The target was the P27 family phage terminase small subunit from Prevotella.

Target sequence: MNDLNNKVKKKCKALIKLLQSQNKYTPDLSIQIGILAQLWVKTDSLGQEILSDEHQSVIAEVSREGNPRYGINPLDSLYLMYIDKLQTAIRASGMNTDSKSTIATEDQLNAFMNAIKDD

Starting minibinder sequence: MSRFERRRKLFALRRKRRITRAHFSLASETLQIYLAAGNGEGAEELREKLEELIEEIEEIDEEFEELLEELE

Predicted complex (target, then binder):
């Protein structure tokens, strides 16, 4: 419990510094940054659990009729939802944009995307 | 291995791949944040993470292909 609060405080400070470095921080953003920091810390925590070798994404279940079936670990669905919410919040904040280096960032992204698309 | 277990593993690999790609997408956006802020140390850390995620996706795809060949 205390460790979670400390992580959220550290993330808030880091996010404020990132926004300040881009001249995008105003005090009006304090609530939004707090929500973003909490979401980010929870997403990281959930990711550490789900990306571990011990995690099973699929659980064997038995239906009410007695038939075997695949169940999806609900933590996987929650993690995907958290990532989606987090990315939406990041884009809403504008902190992931930089007009000075936009072209370089796009080239780097294209290089990584091509690497994962390679057969 | 039984057909049920093979199908379960194939489904789990597709789920793991989807989750790993989502993690990659988030890490890519975080990289953009560090680049926009001019934080070279943070950006380098994220580039290393992206490389690890690419390797993980490649490993998942290899295992998936092996299990598919066993299905006939």
């Amino acid at each position: 419990m205390n460790d979670l609060n400390n992580k959220v405080k550290k993330k808030c400070k880091a996010l404020i510094k990132l926004l300040q470095s881009q001249n995008k921080y105003t005090p009006d953003l304090s609530i939004q940054i707090g929500i973003l920091a909490q979401l980010w810390v929870k997403t990281d925590s959930l990711g550490q659990e789900i990306l571990s070798d011990e995690h099973q994404s699929v659980i064997a279940e038995v239906s009410r009729e007695g038939n075997p079936r695949y169940g999806i670990n609900p933590l996987d669905s929650l993690y995907l939802m958290y990532i989606d919410k987090l990315q939406t919040a990041i884009r809403a904040s504008g902190m992931n944009t930089d007009s000075k280096s936009t072209i370089a960032t796009e080239d780097q992204l294209n290089a990584f995307m091509n690497a994962i698309k390679d057969d | 291995m039984s057909r049920f277990e093979r199908r379960r593993k194939l489904f789990a690999l597709r789920r793991k791949r989807r989750i790993t790609r989502a993690h990659f997408s988030l890490a890519s956006e975080t990289l953009q944040i560090y680049l926009a802020a001019g934080n070279g140390e943070g950006a380098e850390e994220l580039r290393e993470k992206l490389e690890e995620l690419i390797e993980e996706i490649e490993e998942i795809d290899e295992e998936f292909e092996e299990l598919l060949e066993e299905l006939e």

All structures and effects on binding described here were computational predictions, not measurements.

## Candidate 1

E29H/R47T came out behind the starting design in the prediction. The binder's Glu29 had formed a hydrogen bond with target Gln87 and a salt bridge with Arg91, while binder Arg47 had no stable partner. The candidate could not be placed reliably, but losing the negative charge beside Arg91 was a plausible cost.

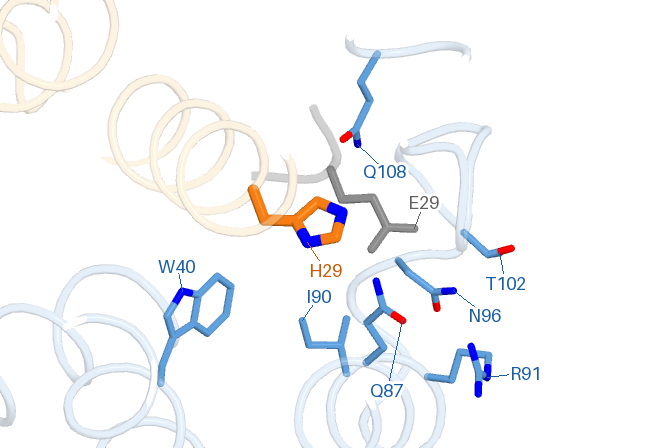
E29H near target Gln87 and Arg91, with the old side chain gray, the new one orange and target residues blue. These views use one predicted model apiece and draw its polar contacts as dashes; a bond that most other predictions lack is treated as absent in the text.

## Candidate 2

F11H/I33Y was predicted to be strongly deleterious. The binder's Phe11 had rested against target Val58, Tyr70 and Ile72, and its Ile33 against Leu18, Trp40, Ile90, Met95 and Asn96. No dependable binding geometry emerged. Added polarity at either largely hydrophobic patch, or tyrosine's bulk, may have been responsible.

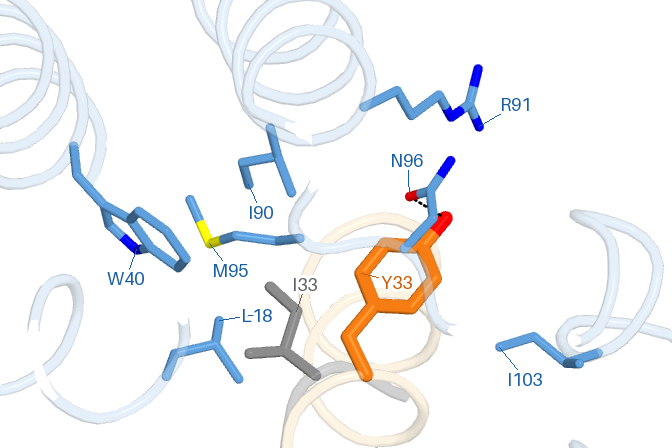
I33Y among target Leu18, Trp40, Ile90 and Met95.

## Candidate 3

A36N came out far ahead in the prediction and became the baseline. Binder Ala36 had only grazed the target. Asparagine lay against target Gln22 and hydrogen-bonded to the backbone of Met95, Asn96 and Thr97. Its amide probably secured this loop in a way that a methyl group could not.

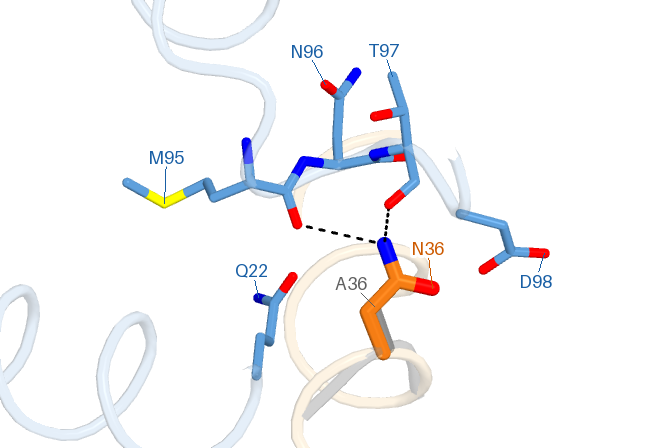
A36N beside target Gln22, Met95, Asn96 and Thr97.

## Candidate 4

R15F/N36S fell far behind the baseline in the prediction. Binder Phe15 kept arginine's contact with target Ile72 and added Ser57, Asp76 and Leu80. Ser36, however, touched target Asp98 and made none of asparagine's bonds to the loop. That loss may have outweighed the extra packing.

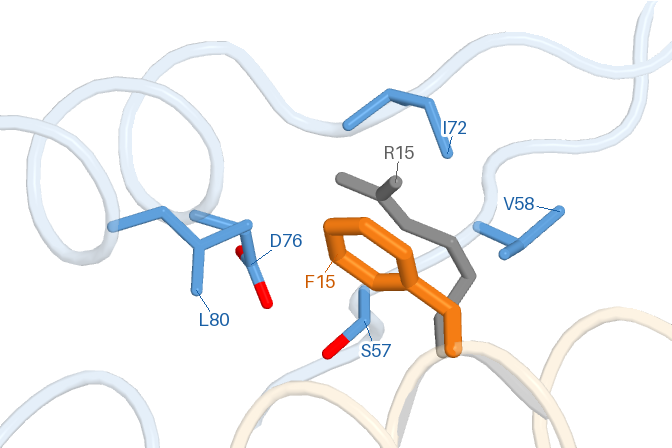
R15F near target Ile72, Asp76 and Leu80, with the old binder overlaid on the new pose.

## Candidate 5

A12G/R15S/L26A/I33M was predicted to be highly deleterious, and its position on the target was uncertain. Shortening binder Leu26 probably sacrificed packing against target Ile83, Leu86 and Gln87, and glycine can destabilize a helix. All four mutations altered contacting residues, so none could be singled out.

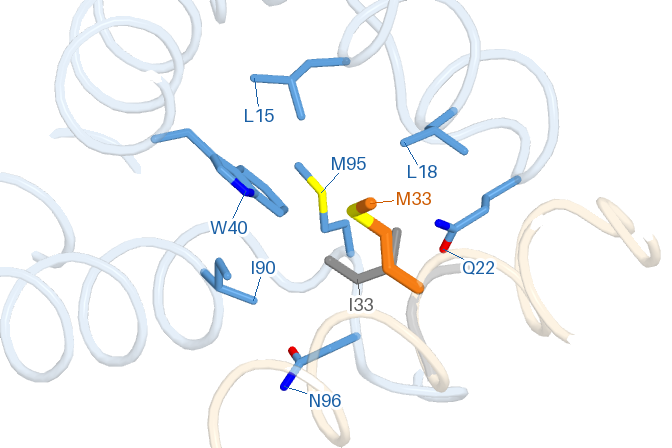
I33M near target Leu18, Trp40 and Met95, overlaid on the earlier design's pose.

## Candidate 6

The prediction put I19Y/S25L/Q32S/N36R far behind, with no convincing arrangement of the complex. The mutations replaced the binder's loop-binding Asn36, removed the Ser25 hydroxyl that bonded to target Gln87, and enlarged the side chain facing target Asp76, Tyr79 and Leu80. Any of these could have hurt.

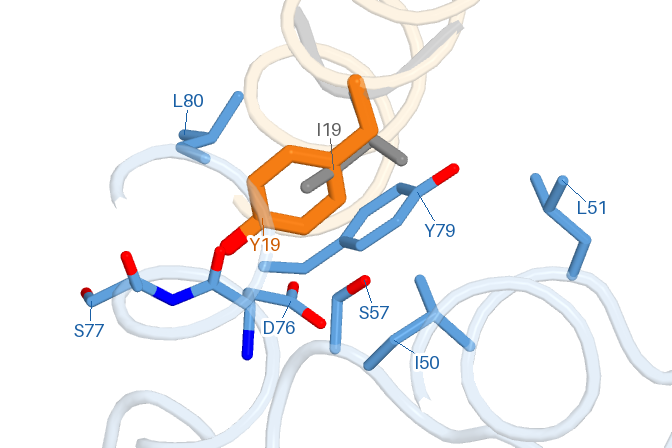
I19Y near target Asp76, Tyr79 and Leu80, overlaid on the earlier design's pose.

## Candidate 7

R18K/H23Y/L31F/A37S was predicted to be beneficial, and all four mutations joined the baseline. The binder's Lys18 and Tyr23 preserved contacts with target Leu80 and Leu51, respectively. Phe31 reached target Phe112, where leucine had lacked a partner, and Ser37 gained a backbone hydrogen bond to target Ser21. These additions may have offset losses elsewhere, including binder Ile33's contact with target Trp40.

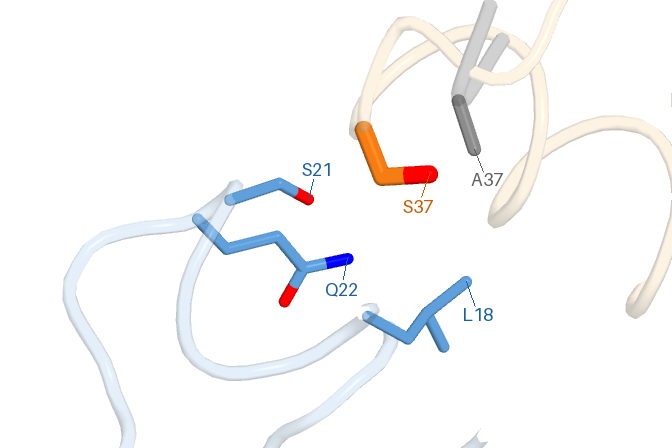
A37S beside target Leu18, Ser21 and Gln22.

## Candidate 8

E29D was predicted to be neutral and was not kept. The binder shifted, but the shorter acid retained the hydrogen bond to target Gln87 and the salt bridge with Arg91. Either carboxylate apparently suited this site.

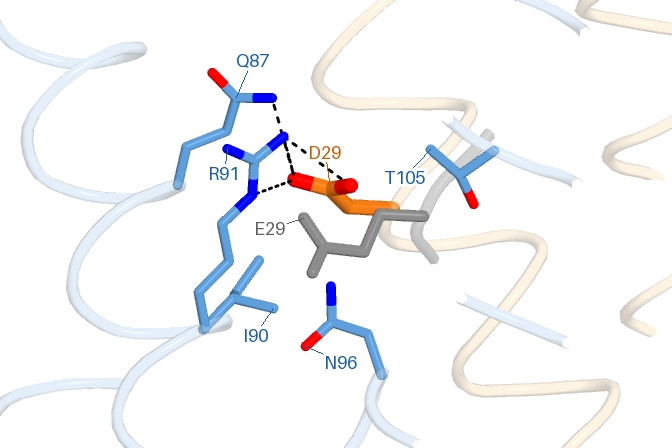
E29D facing target Gln87 and Arg91.

## Candidate 9

E5N/A12V/L50I/D61E came out far behind in the prediction. Binder Val12 touched target Val58 as alanine had, and the other mutated positions stayed off the interface. The binder's Arg8 lost contact with Val58, and its Ser37 lost the bond to target Ser21, but these changes did not readily explain so large a drop.

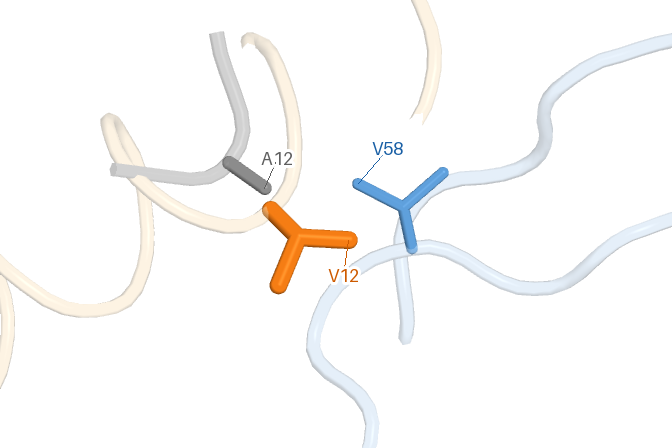
A12V beside target Val58.

## Candidate 10

R17H/F24Q/R47K/L50K was predicted to be deleterious. The binder's Arg17 had formed a salt bridge with target Glu106, and its Phe24 had covered target Leu109 and Met113. Neither replacement held a contact, and the binder moved. A looser hold on this part of the target was a likely cause.

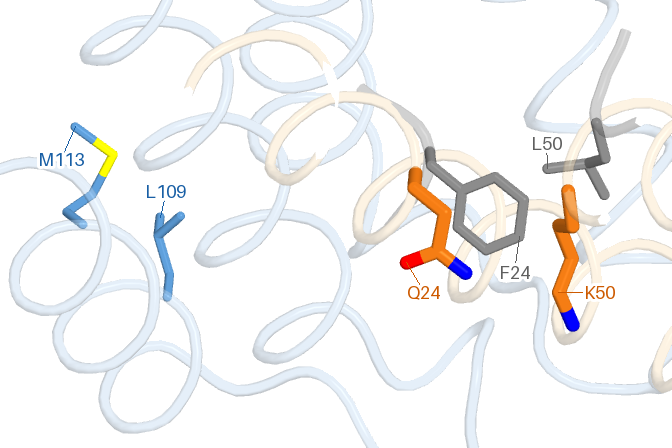
F24Q/L50K with target Leu109 and Met113.

## Candidate 11

In the prediction, R21L/F24L/S25N/Q32K finished far behind. Binder Leu24 met target Ala104 instead of Leu109 and Met113, while Asn25 lost serine's hydrogen bonds to target Gln87. Binder Lys32 bonded to the target backbone at Ser101 rather than Lys100. The new contacts apparently could not replace the old ones.

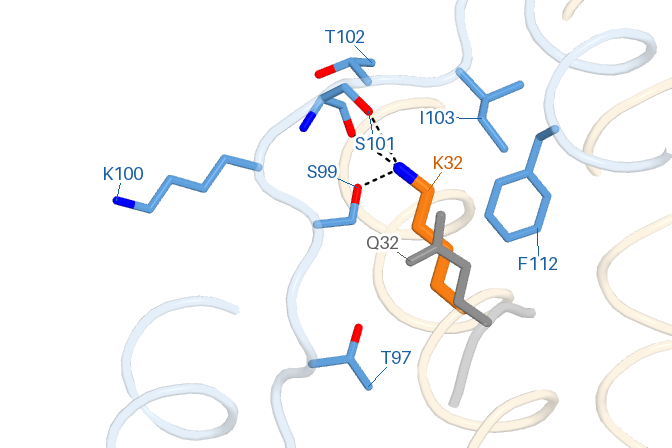
Q32K near target Lys100, Ser101, Ile103 and Phe112.

## Candidate 12

R17K/K18A/I19L/Q32D was predicted to be strongly deleterious. On the binder, position 17 lost its salt bridge to target Glu106, Ala18 scarcely reached target Leu80, and Leu19 gave up target Tyr79. Asp32 kept none of glutamine's contacts with target Ser99, Lys100 and Phe112. New salt bridges elsewhere seemed insufficient to compensate.

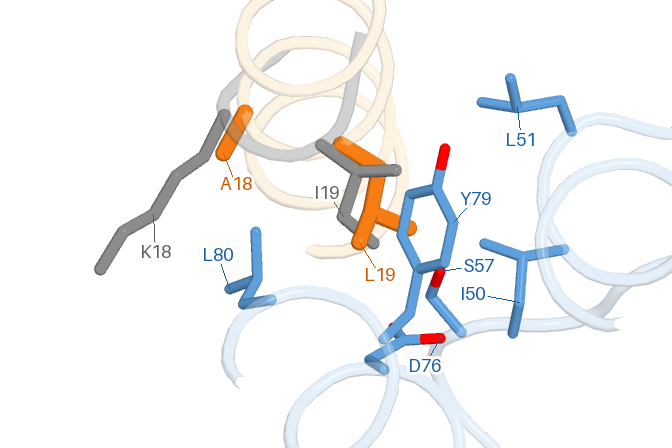
I19L/K18A near target Ile50, Tyr79 and Leu80.

## Candidate 13

T20R/R47G came out ahead in the prediction and was carried forward. Binder Thr20 had made no lasting contact, whereas the longer arginine lay against target Leu51 and hydrogen-bonded to its backbone. Binder position 47 only brushed the target before and after. Arginine's reach offered a plausible explanation, although neither mutation was tried alone.

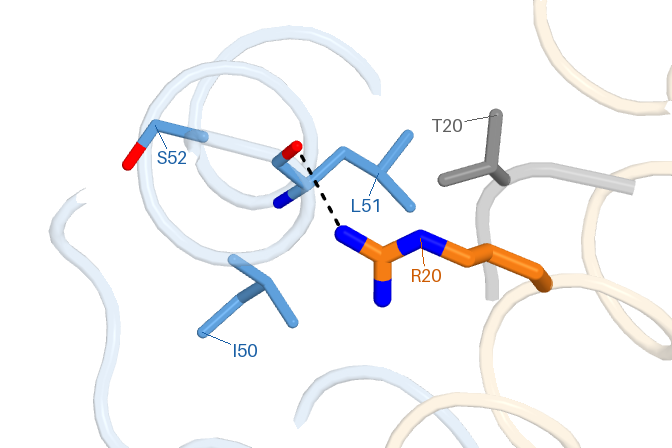
T20R beside target Ile50, Leu51 and Ser52.

## Candidate 14

R8H/I19T/S28E/E48M was predicted to be neutral, leaving the baseline unchanged. Binder Thr19 retained isoleucine's contacts with target Ile50, Asp76, Tyr79 and Leu80, perhaps because both side chains branch near the backbone. His8 added hydrogen bonds to target Val58 and Tyr70, while Glu28 lost serine's contact with target Thr105. Gains and losses may have cancelled.

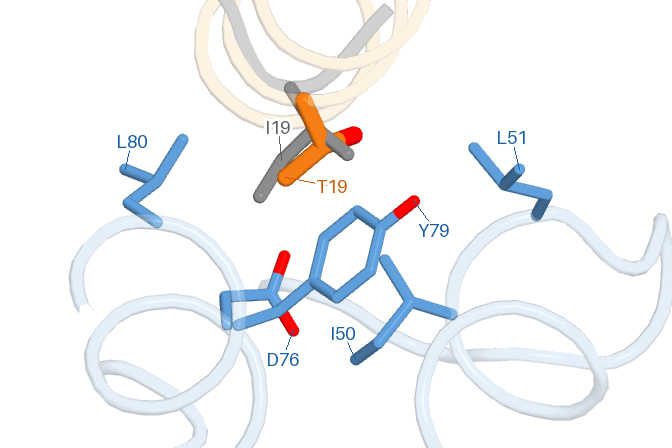
I19T among target Ile50, Asp76, Tyr79 and Leu80.

## Candidate 15

F4M/A22P/S28A/L35F landed far behind in the prediction. Replacing binder Phe4 removed packing against target Pro68, Arg69 and Tyr70, while binder positions 28 and 35 let go of target Thr105 and Phe112, respectively. Pro22 touched target Leu80 and Ile83, but proline lacks a backbone amide hydrogen and may have strained the binder's first helix.

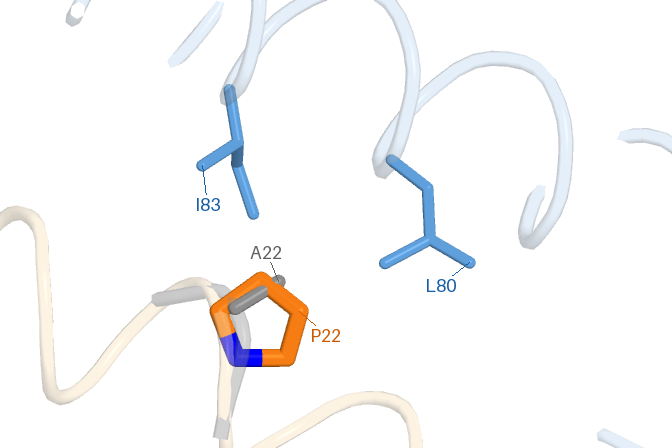
A22P beside target Leu80 and Ile83.

## Candidate 16

F11M/I33V came out about level in the prediction and was not adopted. Binder Met11 traded target Val58 and Ile72 for Tyr70. Binder Val33 kept target Met95 and Asn96 but lost Leu18, whose backbone gained a bond from binder Ser37. Both sites seemed to tolerate these hydrophobic replacements.

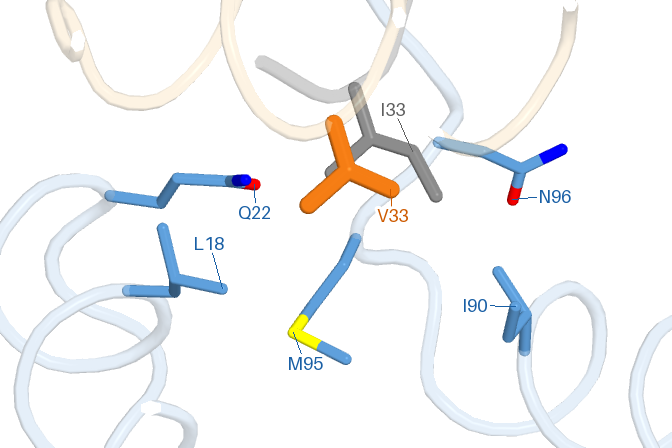
I33V near target Leu18, Met95 and Asn96.

## Candidate 17

R8I/E29D/I33V/L67I was predicted to be beneficial and became the baseline. Binder Ile8 kept target Tyr70 and added hydrophobic contact with Val58. Asp29 still engaged target Gln87 and Arg91, Val33 sat against target Met95 and Asn96, and Ile67 stayed off the interface. The binder's Asn36 and Ser37 gained bonds to the target backbone at Met95 and Leu18, respectively. Since E29D and I33V had appeared in neutral candidates, R8I was a plausible contributor, though it was never isolated.

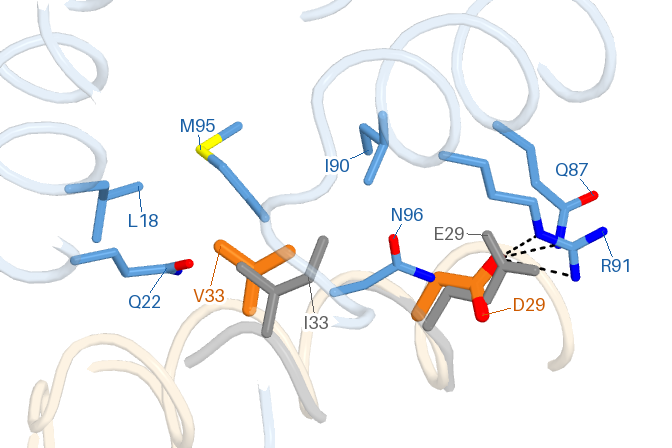
I33V/E29D near target Gln87, Arg91, Met95 and Asn96.

## The resulting design

Candidate 17 was the best overall, far ahead of the start in the prediction. It carried R8I/R18K/T20R/H23Y/E29D/L31F/I33V/A36N/A37S/R47G/L67I.

Final sequence: MSRFERRIKLFALRRKRKIRRAYFSLASDTFQVYLNSGNGEGAEELGEKLEELIEEIEEIDEEFEEILEELE

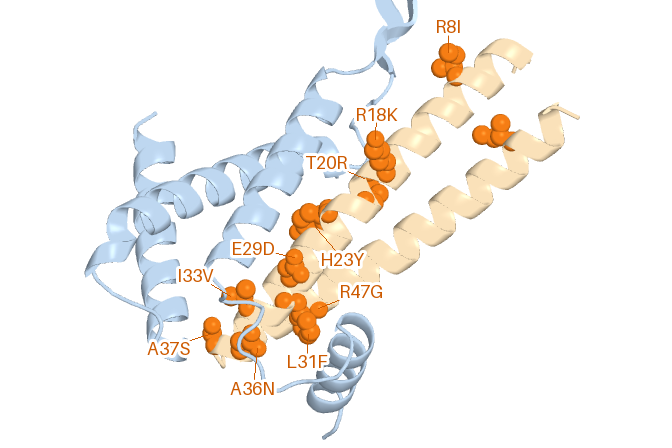
The final complex, with the target pale blue, the binder pale orange and side chains that differ from the start as orange spheres.

## What the predictions favored

The binder's first helix carried most of the interface. The clearest preference was for asparagine at binder position 36, bonding to the target's loop backbone around Met95. The predictions also favored an acid at 29 facing target Gln87 and Arg91. Less directly, they supported serines at 25 and 37 for hydrogen bonding, and arginine at 20 to reach target Leu51.

Favored designs placed hydrophobic side chains at binder positions 4, 8 and 11 against the target's Val58, Tyr70 and Ile72 patch. They paired a branched residue at 19 and leucine at 26 with the target helix spanning Asp76 to Gln87. Isoleucine or valine suited position 33, while binder Phe31 and Leu35 covered target Phe112.

The changes to avoid were inferred from combined mutations: proline or glycine in the first helix, alanine at 18 or 26, histidine at 29, tyrosine at 19 or 33, and replacement of binder Phe24 or Asn36.